Engineer: The target is Immunity protein 35 from Gammaproteobacteria: MIARHEAKEFVETEIANYPKPESDRYIILDEETIEKEWGWVFFYTSEKWHQTQELKYAVAGNAPLIVERSTGNIVVTGTAEPVENYIKEYECSQSKNA

The starting binder is this nanobody: QVQLVESGGGLVQAGGSLRLSCAASGFIDGMIIDGWYRQAPGKQRELVAAIDNDGNIDYADFVKGRFTISRGNAKNTVYLQMNSLSVEDTAVYYCATFKFEGPYGYLLDYWGQGTQVTVSS

Computed backbone of the complex, before any changes:
């Protein structure tokens, strides 16, 4: 079992390795983090996009990241559907635990 | 939910023009960005042009005034007018629509299947 701040650190390490334009970085939107009994959903975006909203900084493919409370494993969601659909899909895949 | 379909690609001689169209099968409301991307064999997909709801436009540097992105009136259609084409413009062209997911700071991205543009010398 891990704490929320440990889960955030895992995500920060993961996204730091993602490709990004020079002079930009990915940031976690802490206020948007979703907490569930099984873990968290973290949202990240470009710092420049977040600050400016300029089209050249718009980020595609920045899928929210699930972190499992029990293991700390990261599960990548997607950007083709609302995040709620990916969460439902994840929860269905875990339904054997219910 | 939304399907994007490109059309208007084909074979054209250098110096020629093509107009690409992208039709959406569903309506996407809210804050959106429409864009054209391209991918040549062995290369990464790259931005060509983008346009947002307010009409702000961004072009890749290689466009150099040759291409124009626009939207159709009251329709889910986006165009790319391509003039002064050269062999280096040969690629599969994709349309994409990105929808803002509220305060989450992430974009839903919908992509078309692509249309081939081949520029011969």
């Amino acid at each position: 079992m891990i704490a929320r701040h440990e889960a955030k650190e895992f995500v920060e390490t993961e996204i730091a390795n993602y490709p990004k334009p020079e002079s930009d970085r990915y940031i976690i939107l802490d206020e948007e983090t979703i907490e569930k009994e099984w873990g968290w959903v973290f949202f990240y975006t470009s710092e420049k996009w977040h600050q400016t909203q300029e089209l050249k900084y718009a980020v595609a493919g920045n899928a929210p990241l699930i972190v499992e409370r029990s293991t700390g494993n990261i599960v990548v969601t997607g950007t083709a559907e609302p995040v709620e659909n990916y969460i439902k899909e994840y929860e269905c895949s875990q339904s054997k635990n219910a | 939910q939304v399907q994007l379909v490109e059309s208007g690609g084909g074979l054209v001689q250098a110096g020629g023009s093509l107009r690409l169209s992208c039709a959406a099968s569903g309506f996407i409301d809210g804050m959106i960005i429409d864009g054209w991307y391209r991918q040549a064999p062995g290369k990464q997909r790259e931005l060509v042009a983008a346009i947002d709801n307010d009409g702000n436009i961004d072009y890749a540097d290689f466009v150099k005034g040759r291409f124009t992105i626009s939207r159709g009136n009251a329709k889910n259609t986006v165009y790319l007018q391509m003039n002064s084409l050269s062999v280096e413009d040969t690629a599969v062209y994709y349309c994409a629509t990105f929808k803002f997911e509220g305060p989450y700071g992430y974009l839903l991205d919908y992509w078309g299947q692509g249309t081939q543009v081949t520029v011969s010398s």

Where is the site?

Analyst: It centres on target loop residues from Q53 to P64 and G78 to P82, with helical W49, L55, K56, V83 and E84 and strand residue F43. Numbering is sequential along each chain, not by an antibody scheme. All structures and outcomes here are computed, not measured.

Engineer: The starting design has no reliable pose, so its contacts are unknown. Is predicted binding gained or reduced with Y106K, L107V and D109T in CDR3?

Analyst: Reduced, so the start remains the running best. The pose is still uncertain, and no single substitution can be blamed.

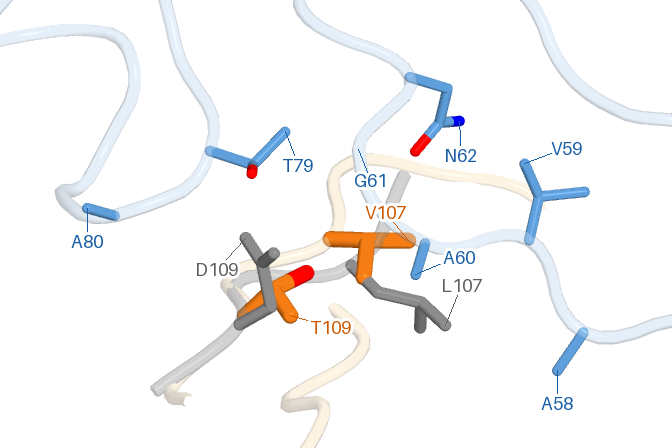
Binder substitutions D109T and L107V are shown near target A58 to N62 and T79, with old side chains gray, new ones orange and target residues blue. Dashes in these pictures mark polar contacts in a single prediction; the text counts only contacts that most of the models share.

Engineer: Binder P103, also in CDR3, has no known contacts either. Is P103S a predicted upgrade over the running best?

Analyst: No, it's a sideways move and is dropped. Serine should loosen the backbone, but no dependable pose emerges.

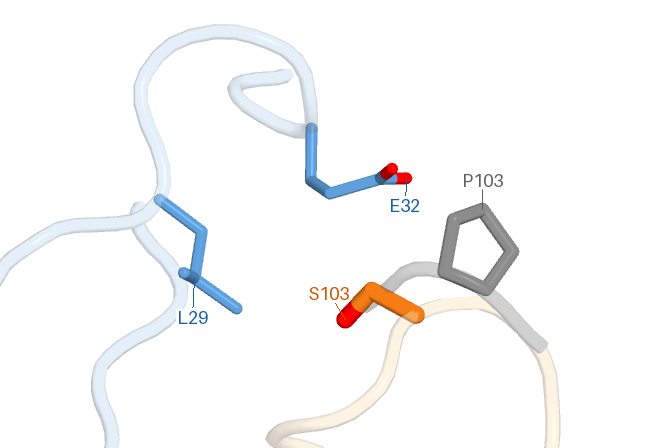
Binder substitution P103S is shown with target L29 and E32.

Engineer: Tell me whether N56R in CDR2, with F98L and P103K in CDR3, leaves this unplaced binder better or worse in predicted binding.

Analyst: Better, and this becomes the running best, now with a credible pose. Binder R56 hydrogen-bonds to the backbone of target Q53 and rests against target L55. Binder L98 sits on target A60, while binder K103 only grazes target E32. The first two look more involved, but the credit belongs to the group.

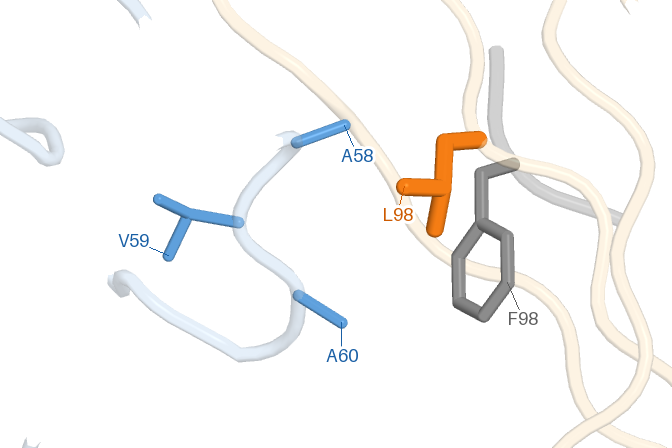
Binder substitution F98L is shown with target A58, V59 and A60.

Engineer: Binder L107 in CDR3 lies against target A58. Is modelled binding gained or reduced with L107F?

Analyst: Gained, by a large margin, and it is carried forward. Binder F107 reaches target W49, A58 and V59, and its backbone hydrogen-bonds to target N62. The ring probably fills this hydrophobic patch more completely, outweighing a lost contact between binder E101 and target P82.

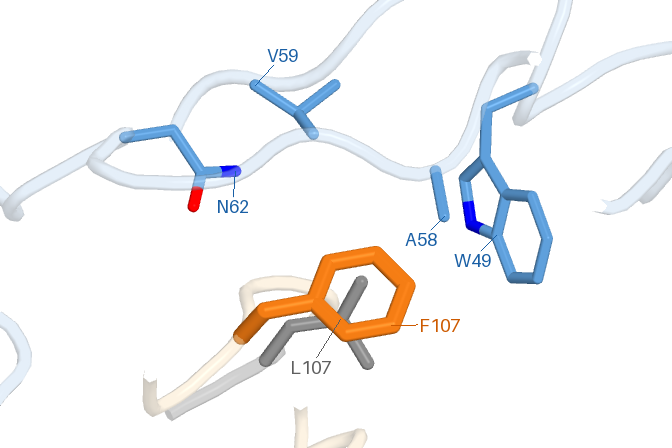
Binder substitution L107F is shown with target W49, A58, V59 and N62.

Engineer: Binder K103 just brushes target E32. Is K103I an upgrade for predicted binding?

Analyst: No, it's a sideways move, so lysine stays. Isoleucine makes the same faint contact, suggesting that the opposite charges contribute little.

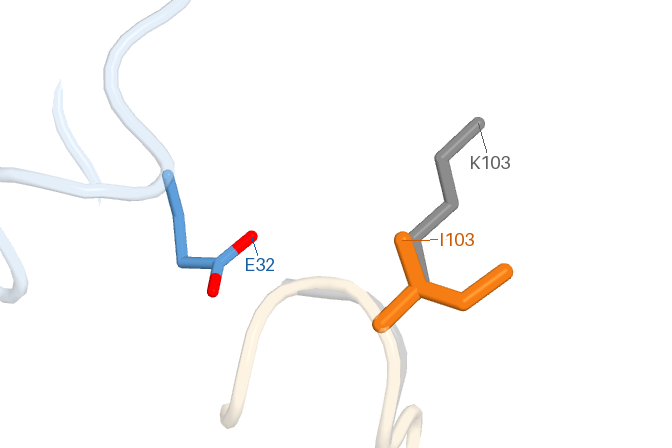
Binder substitution K103I is shown with target E32.

Engineer: Binder L98 now nestles against target A58 and A60. Tell me whether L98I leaves expected binding better or worse.

Analyst: Far worse. Isoleucine only skims target V59 and A60. It matches leucine in size but branches closer to the backbone, so it probably has the wrong shape to reach these small alanines.

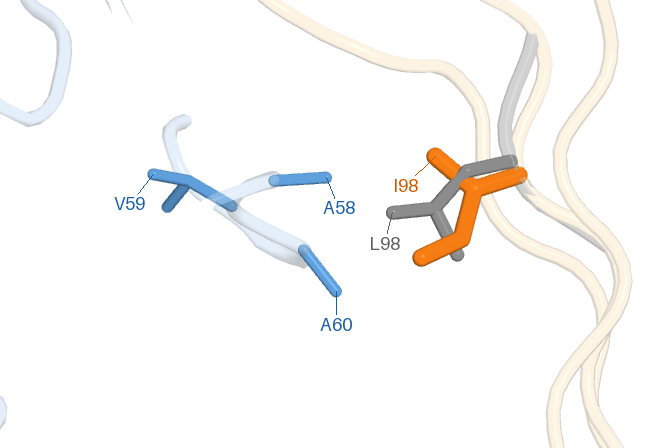
Binder substitution L98I is shown with target A58, V59 and A60.

Engineer: Binder I51 in CDR2 makes marginal contact with target L55. Is computed binding gained or reduced with I51V?

Analyst: Neither; it's about unchanged, and isoleucine stays. Valine grazes the same residue, so the missing methyl group seems to do little at the interface.

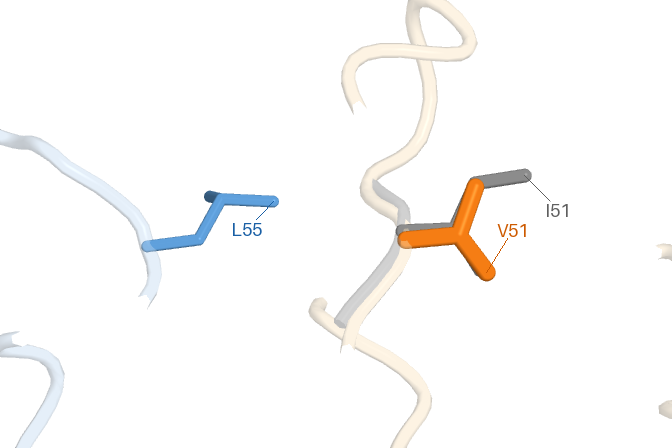
Binder substitution I51V is shown with target L55.

Engineer: Binder L108 in CDR3 lies across target T79, E81 and P82. Is L108Q a predicted upgrade?

Analyst: No, it's a large downgrade. Glutamine touches the same residues, so the contacts alone don't explain it. Perhaps its amide gives up water without gaining a hydrogen bond, whereas leucine suits the carbon-rich parts of these neighbours.

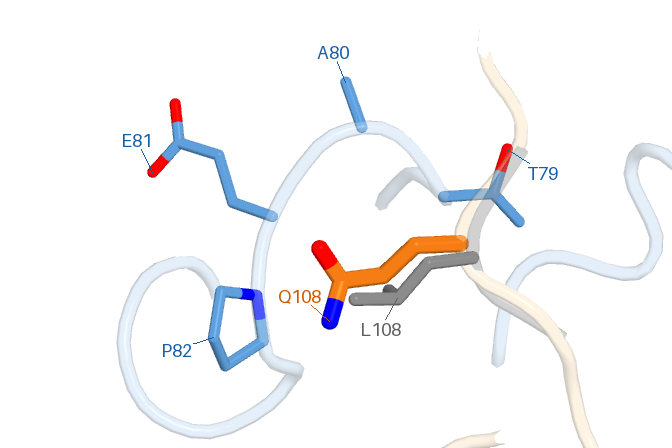
Binder substitution L108Q is shown with target T79 to P82.

Engineer: Binder G105 in CDR3 lightly touches target L29 and T45. Tell me whether G105Y makes modelled binding better or worse.

Analyst: Worse, even though tyrosine presses against target L29 and E32. Glycine may allow a loop shape or close approach that a larger residue disturbs.

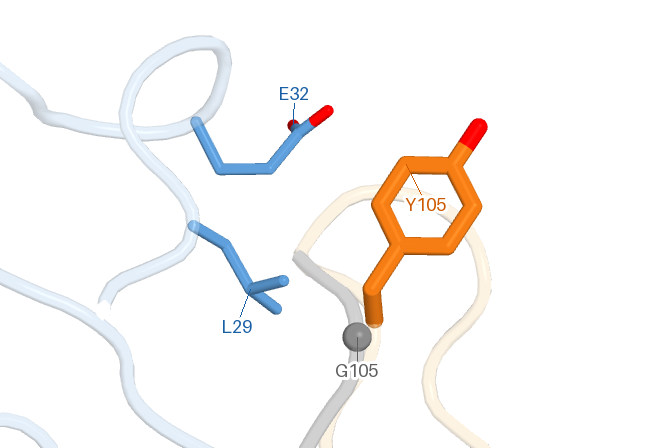
Binder substitution G105Y is shown with target L29 and E32.

Engineer: Back to binder L108, on target T79, E81 and P82. Is predicted binding gained or reduced with L108H?

Analyst: Reduced. Histidine keeps target T79 and E81 and hydrogen-bonds to the T79 backbone, but leaves P82. Binder G105 gains a backbone hydrogen bond to target N62, while binder Y104 loses its bond to target E84 and binder D109 loses those to the backbones of target G61 and T79. The new bonds seem not to repay the disruption.

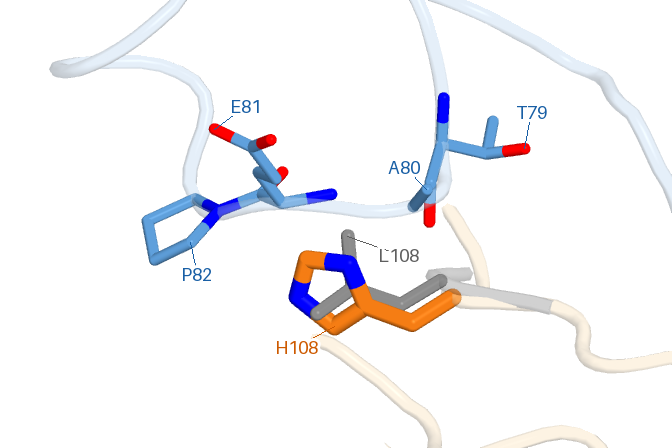
Binder substitution L108H is shown with target T79 to P82.

Engineer: Binder D58 in CDR2 rests on target L55 and K56 and hydrogen-bonds to their backbones, near the like charge of target E54. Is D58L an upgrade for expected binding?

Analyst: No, it's a sideways move and isn't kept. Leucine retains the packing but sheds both the repulsion and the hydrogen bonds, which may cancel. The pose also shifts: CDR3 gains contacts with target E32 and T45, while binder Q44, L47 and A50 lose target P19, K56 and L55, respectively.

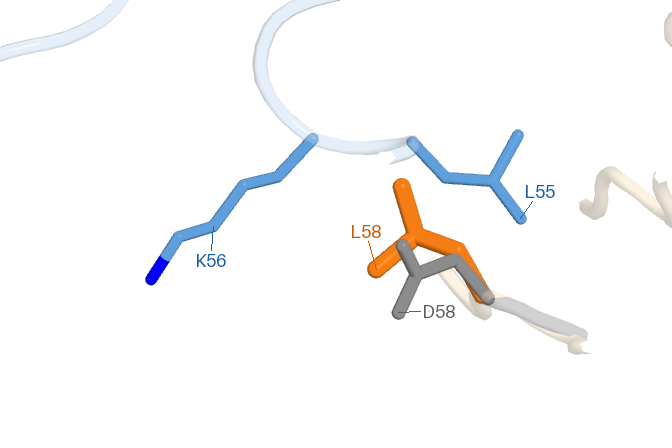
Binder substitution D58L is shown with target L55 and K56, the old binder laid onto the new pose.

Engineer: In CDR3, binder F100 meets target W49, binder G105 grazes target L29 and T45, and binder L108 covers target T79, E81 and P82. Tell me whether F100L, G105P and L108Y together leave predicted binding better or worse.

Analyst: Worse. Binder L100 has no stable contact, the proline meets target L29, E32 and F43, and the tyrosine lies on target A80, E81 and P82. Binder Y106 adds a hydrogen bond to the backbone of target E81. Losing aromatic packing on target W49 may hurt, but the effects can't be separated.

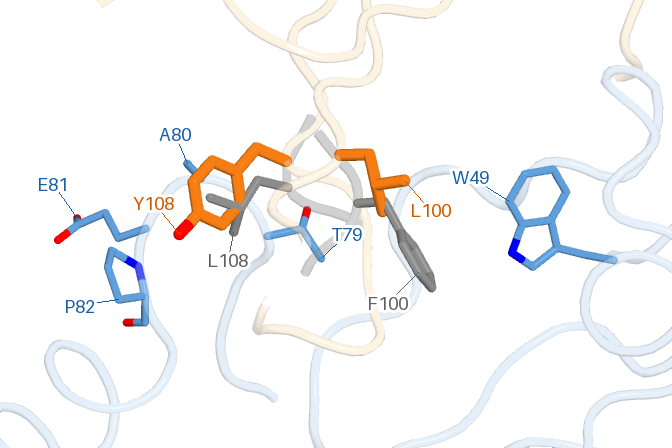
Binder substitutions L108Y and F100L are shown with target W49 and T79 to P82.

Engineer: Binder I57 in CDR2 brushes target L55, binder D58 holds target L55 and K56, and binder L108 sits on the target's T79 loop. Is computed binding gained or reduced with I57L, D58P and L108T?

Analyst: Greatly reduced, and no reliable pose remains. Proline could distort CDR2 and threonine could be too short and polar, but neither is isolated here.

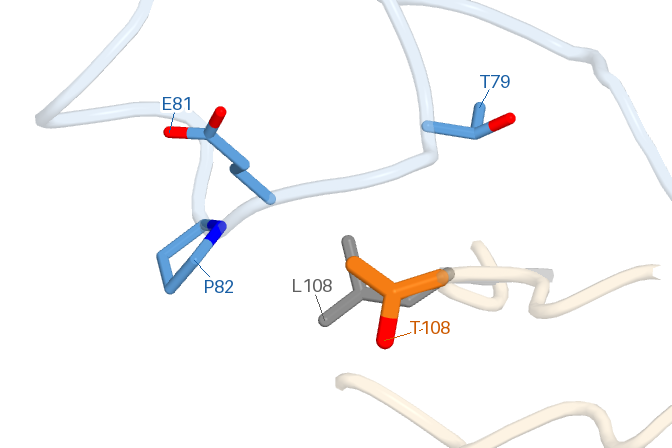
Binder substitution L108T is shown with target T79, E81 and P82.

Engineer: Binder D52 in CDR2 sits against target L55. Is D52W a predicted upgrade?

Analyst: No, it's a large downgrade, leaving no trustworthy pose. Several binder residues already surround target L55, so there may be no room for tryptophan.

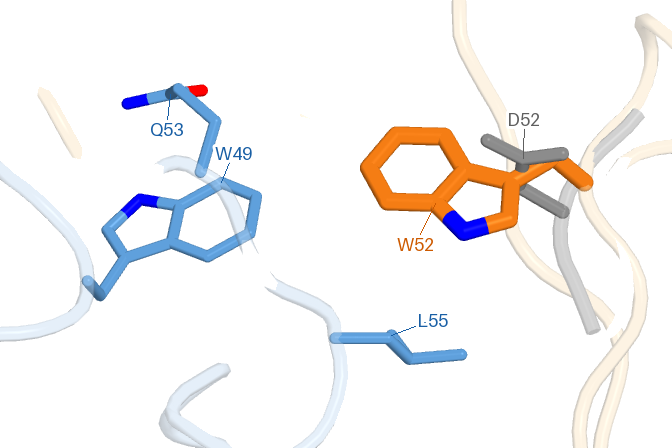
Binder substitution D52W is shown with target W49, Q53 and L55.

Engineer: Binder D58 bonds to the backbones of target L55 and K56. Tell me whether D58E leaves modelled binding better or worse.

Analyst: Neither; it looks about equal, and aspartate stays. Glutamate keeps those bonds and the like charge near target E54, which it now touches. The similar chemistry probably explains the tie, although binder Y106 loses a hydrogen bond to the backbone of target V83.

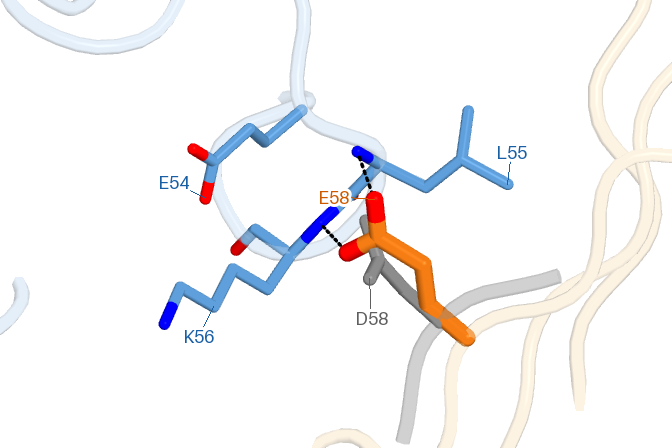
Binder substitution D58E is shown with target E54, L55 and K56.

Engineer: Binder D109 in CDR3 touches target A60 and hydrogen-bonds to the target's G61 backbone and T79 backbone and side chain. Is predicted binding gained or reduced with D109N?

Analyst: Reduced. Asparagine keeps those contacts, and binder Y104 adds packing on target E84, but binder L98, F100 and L108 lose target A58, W49 and T79, respectively. The charged carboxylate may anchor the loop more firmly than an amide.

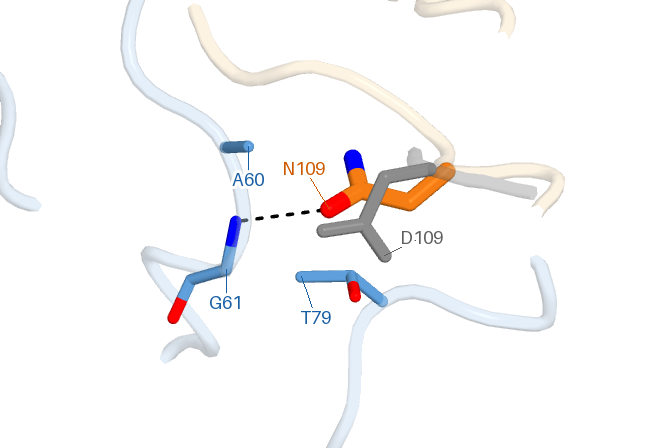
Binder substitution D109N is shown with target A60, G61 and T79.

Engineer: Binder Y104 in CDR3 lies against target I34, F43 and V83 and hydrogen-bonds to target E84. Is Y104M an upgrade for expected binding?

Analyst: No, it's a downgrade. Methionine loses all of these and merely grazes target W49. In the shifted pose, binder G105 gains backbone bonds to target T45 and N62, but binder E101 nears the like charge of target E84. This spot probably favors tyrosine's pairing of ring and hydroxyl.

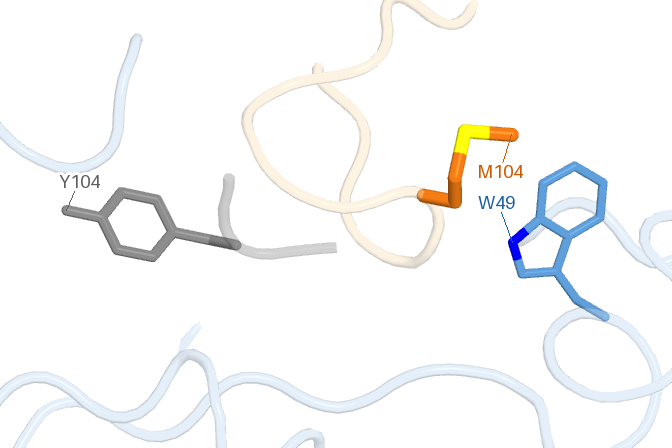
Binder substitution Y104M is shown with target W49, the old binder laid onto the new pose.

Engineer: Binder M31 in CDR1 leans on target W49. Tell me whether M31Y leaves predicted binding better or worse.

Analyst: Better, and it becomes the running best. Tyrosine only lightly touches target W49 and L55, so the contacts don't explain the gain.

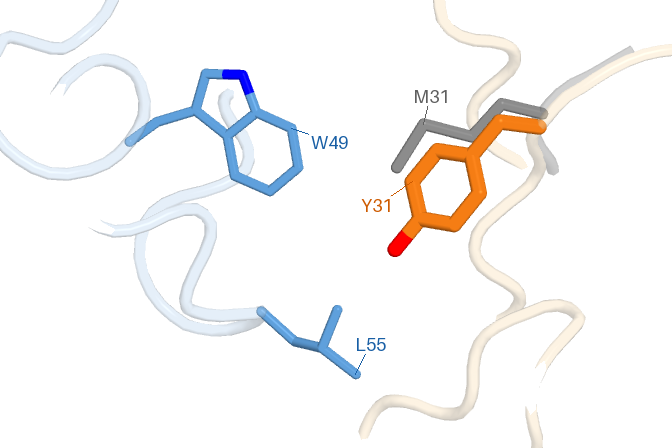
Binder substitution M31Y is shown with target W49 and L55.

Engineer: Binder E101 in CDR3 has no lasting target contact. Is computed binding gained or reduced with E101D?

Analyst: Neither; it's about unchanged, and glutamate stays. Aspartate makes no steady contact either, which is probably why shortening matters little.

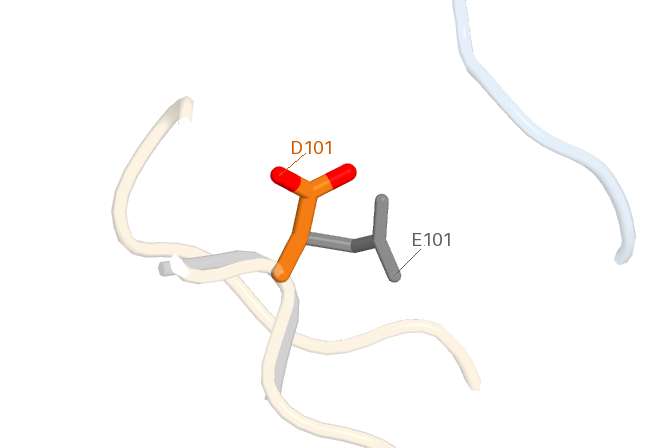
Binder substitution E101D is shown, with no target residue close enough to draw.

Engineer: Which design is best overall?

Analyst: The one carrying M31Y, N56R, F98L, P103K and L107F, which has a confident modelled interface and is predicted to bind far better than the start: QVQLVESGGGLVQAGGSLRLSCAASGFIDGYIIDGWYRQAPGKQRELVAAIDNDGRIDYADFVKGRFTISRGNAKNTVYLQMNSLSVEDTAVYYCATLKFEGKYGYFLDYWGQGTQVTVSS

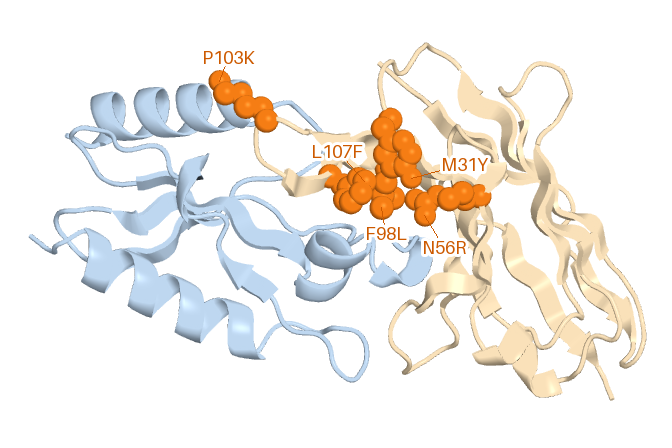
The whole final complex is shown with the target pale blue, the binder pale orange and side chains that differ from the start as orange spheres.

Engineer: What does this target want from a binder?

Analyst: The predictions favor a closely fitted, largely hydrophobic CDR3. That means binder F107 on target W49 and A58, binder L98 on target A58 and A60, and binder L108 on target T79 and E81. Binder Y104 supplies a ring and a hydrogen bond to target E84, and binder D109 ties together target G61 and T79. Binder F100 and Y106 add aromatic packing, though neither is changed alone.

Elsewhere, they favor tyrosine at binder position 31 and a CDR2 that wraps target L55, with binder R56 and D58 bonding to the nearby target backbone. Binder positions 51, 58, 101 and 103 tolerate the single substitutions tried. The predictions argue against bulky rings at binder 52 or 105, isoleucine at 98, polar replacements at 108, and losing the ring at 104 or the charge at 109.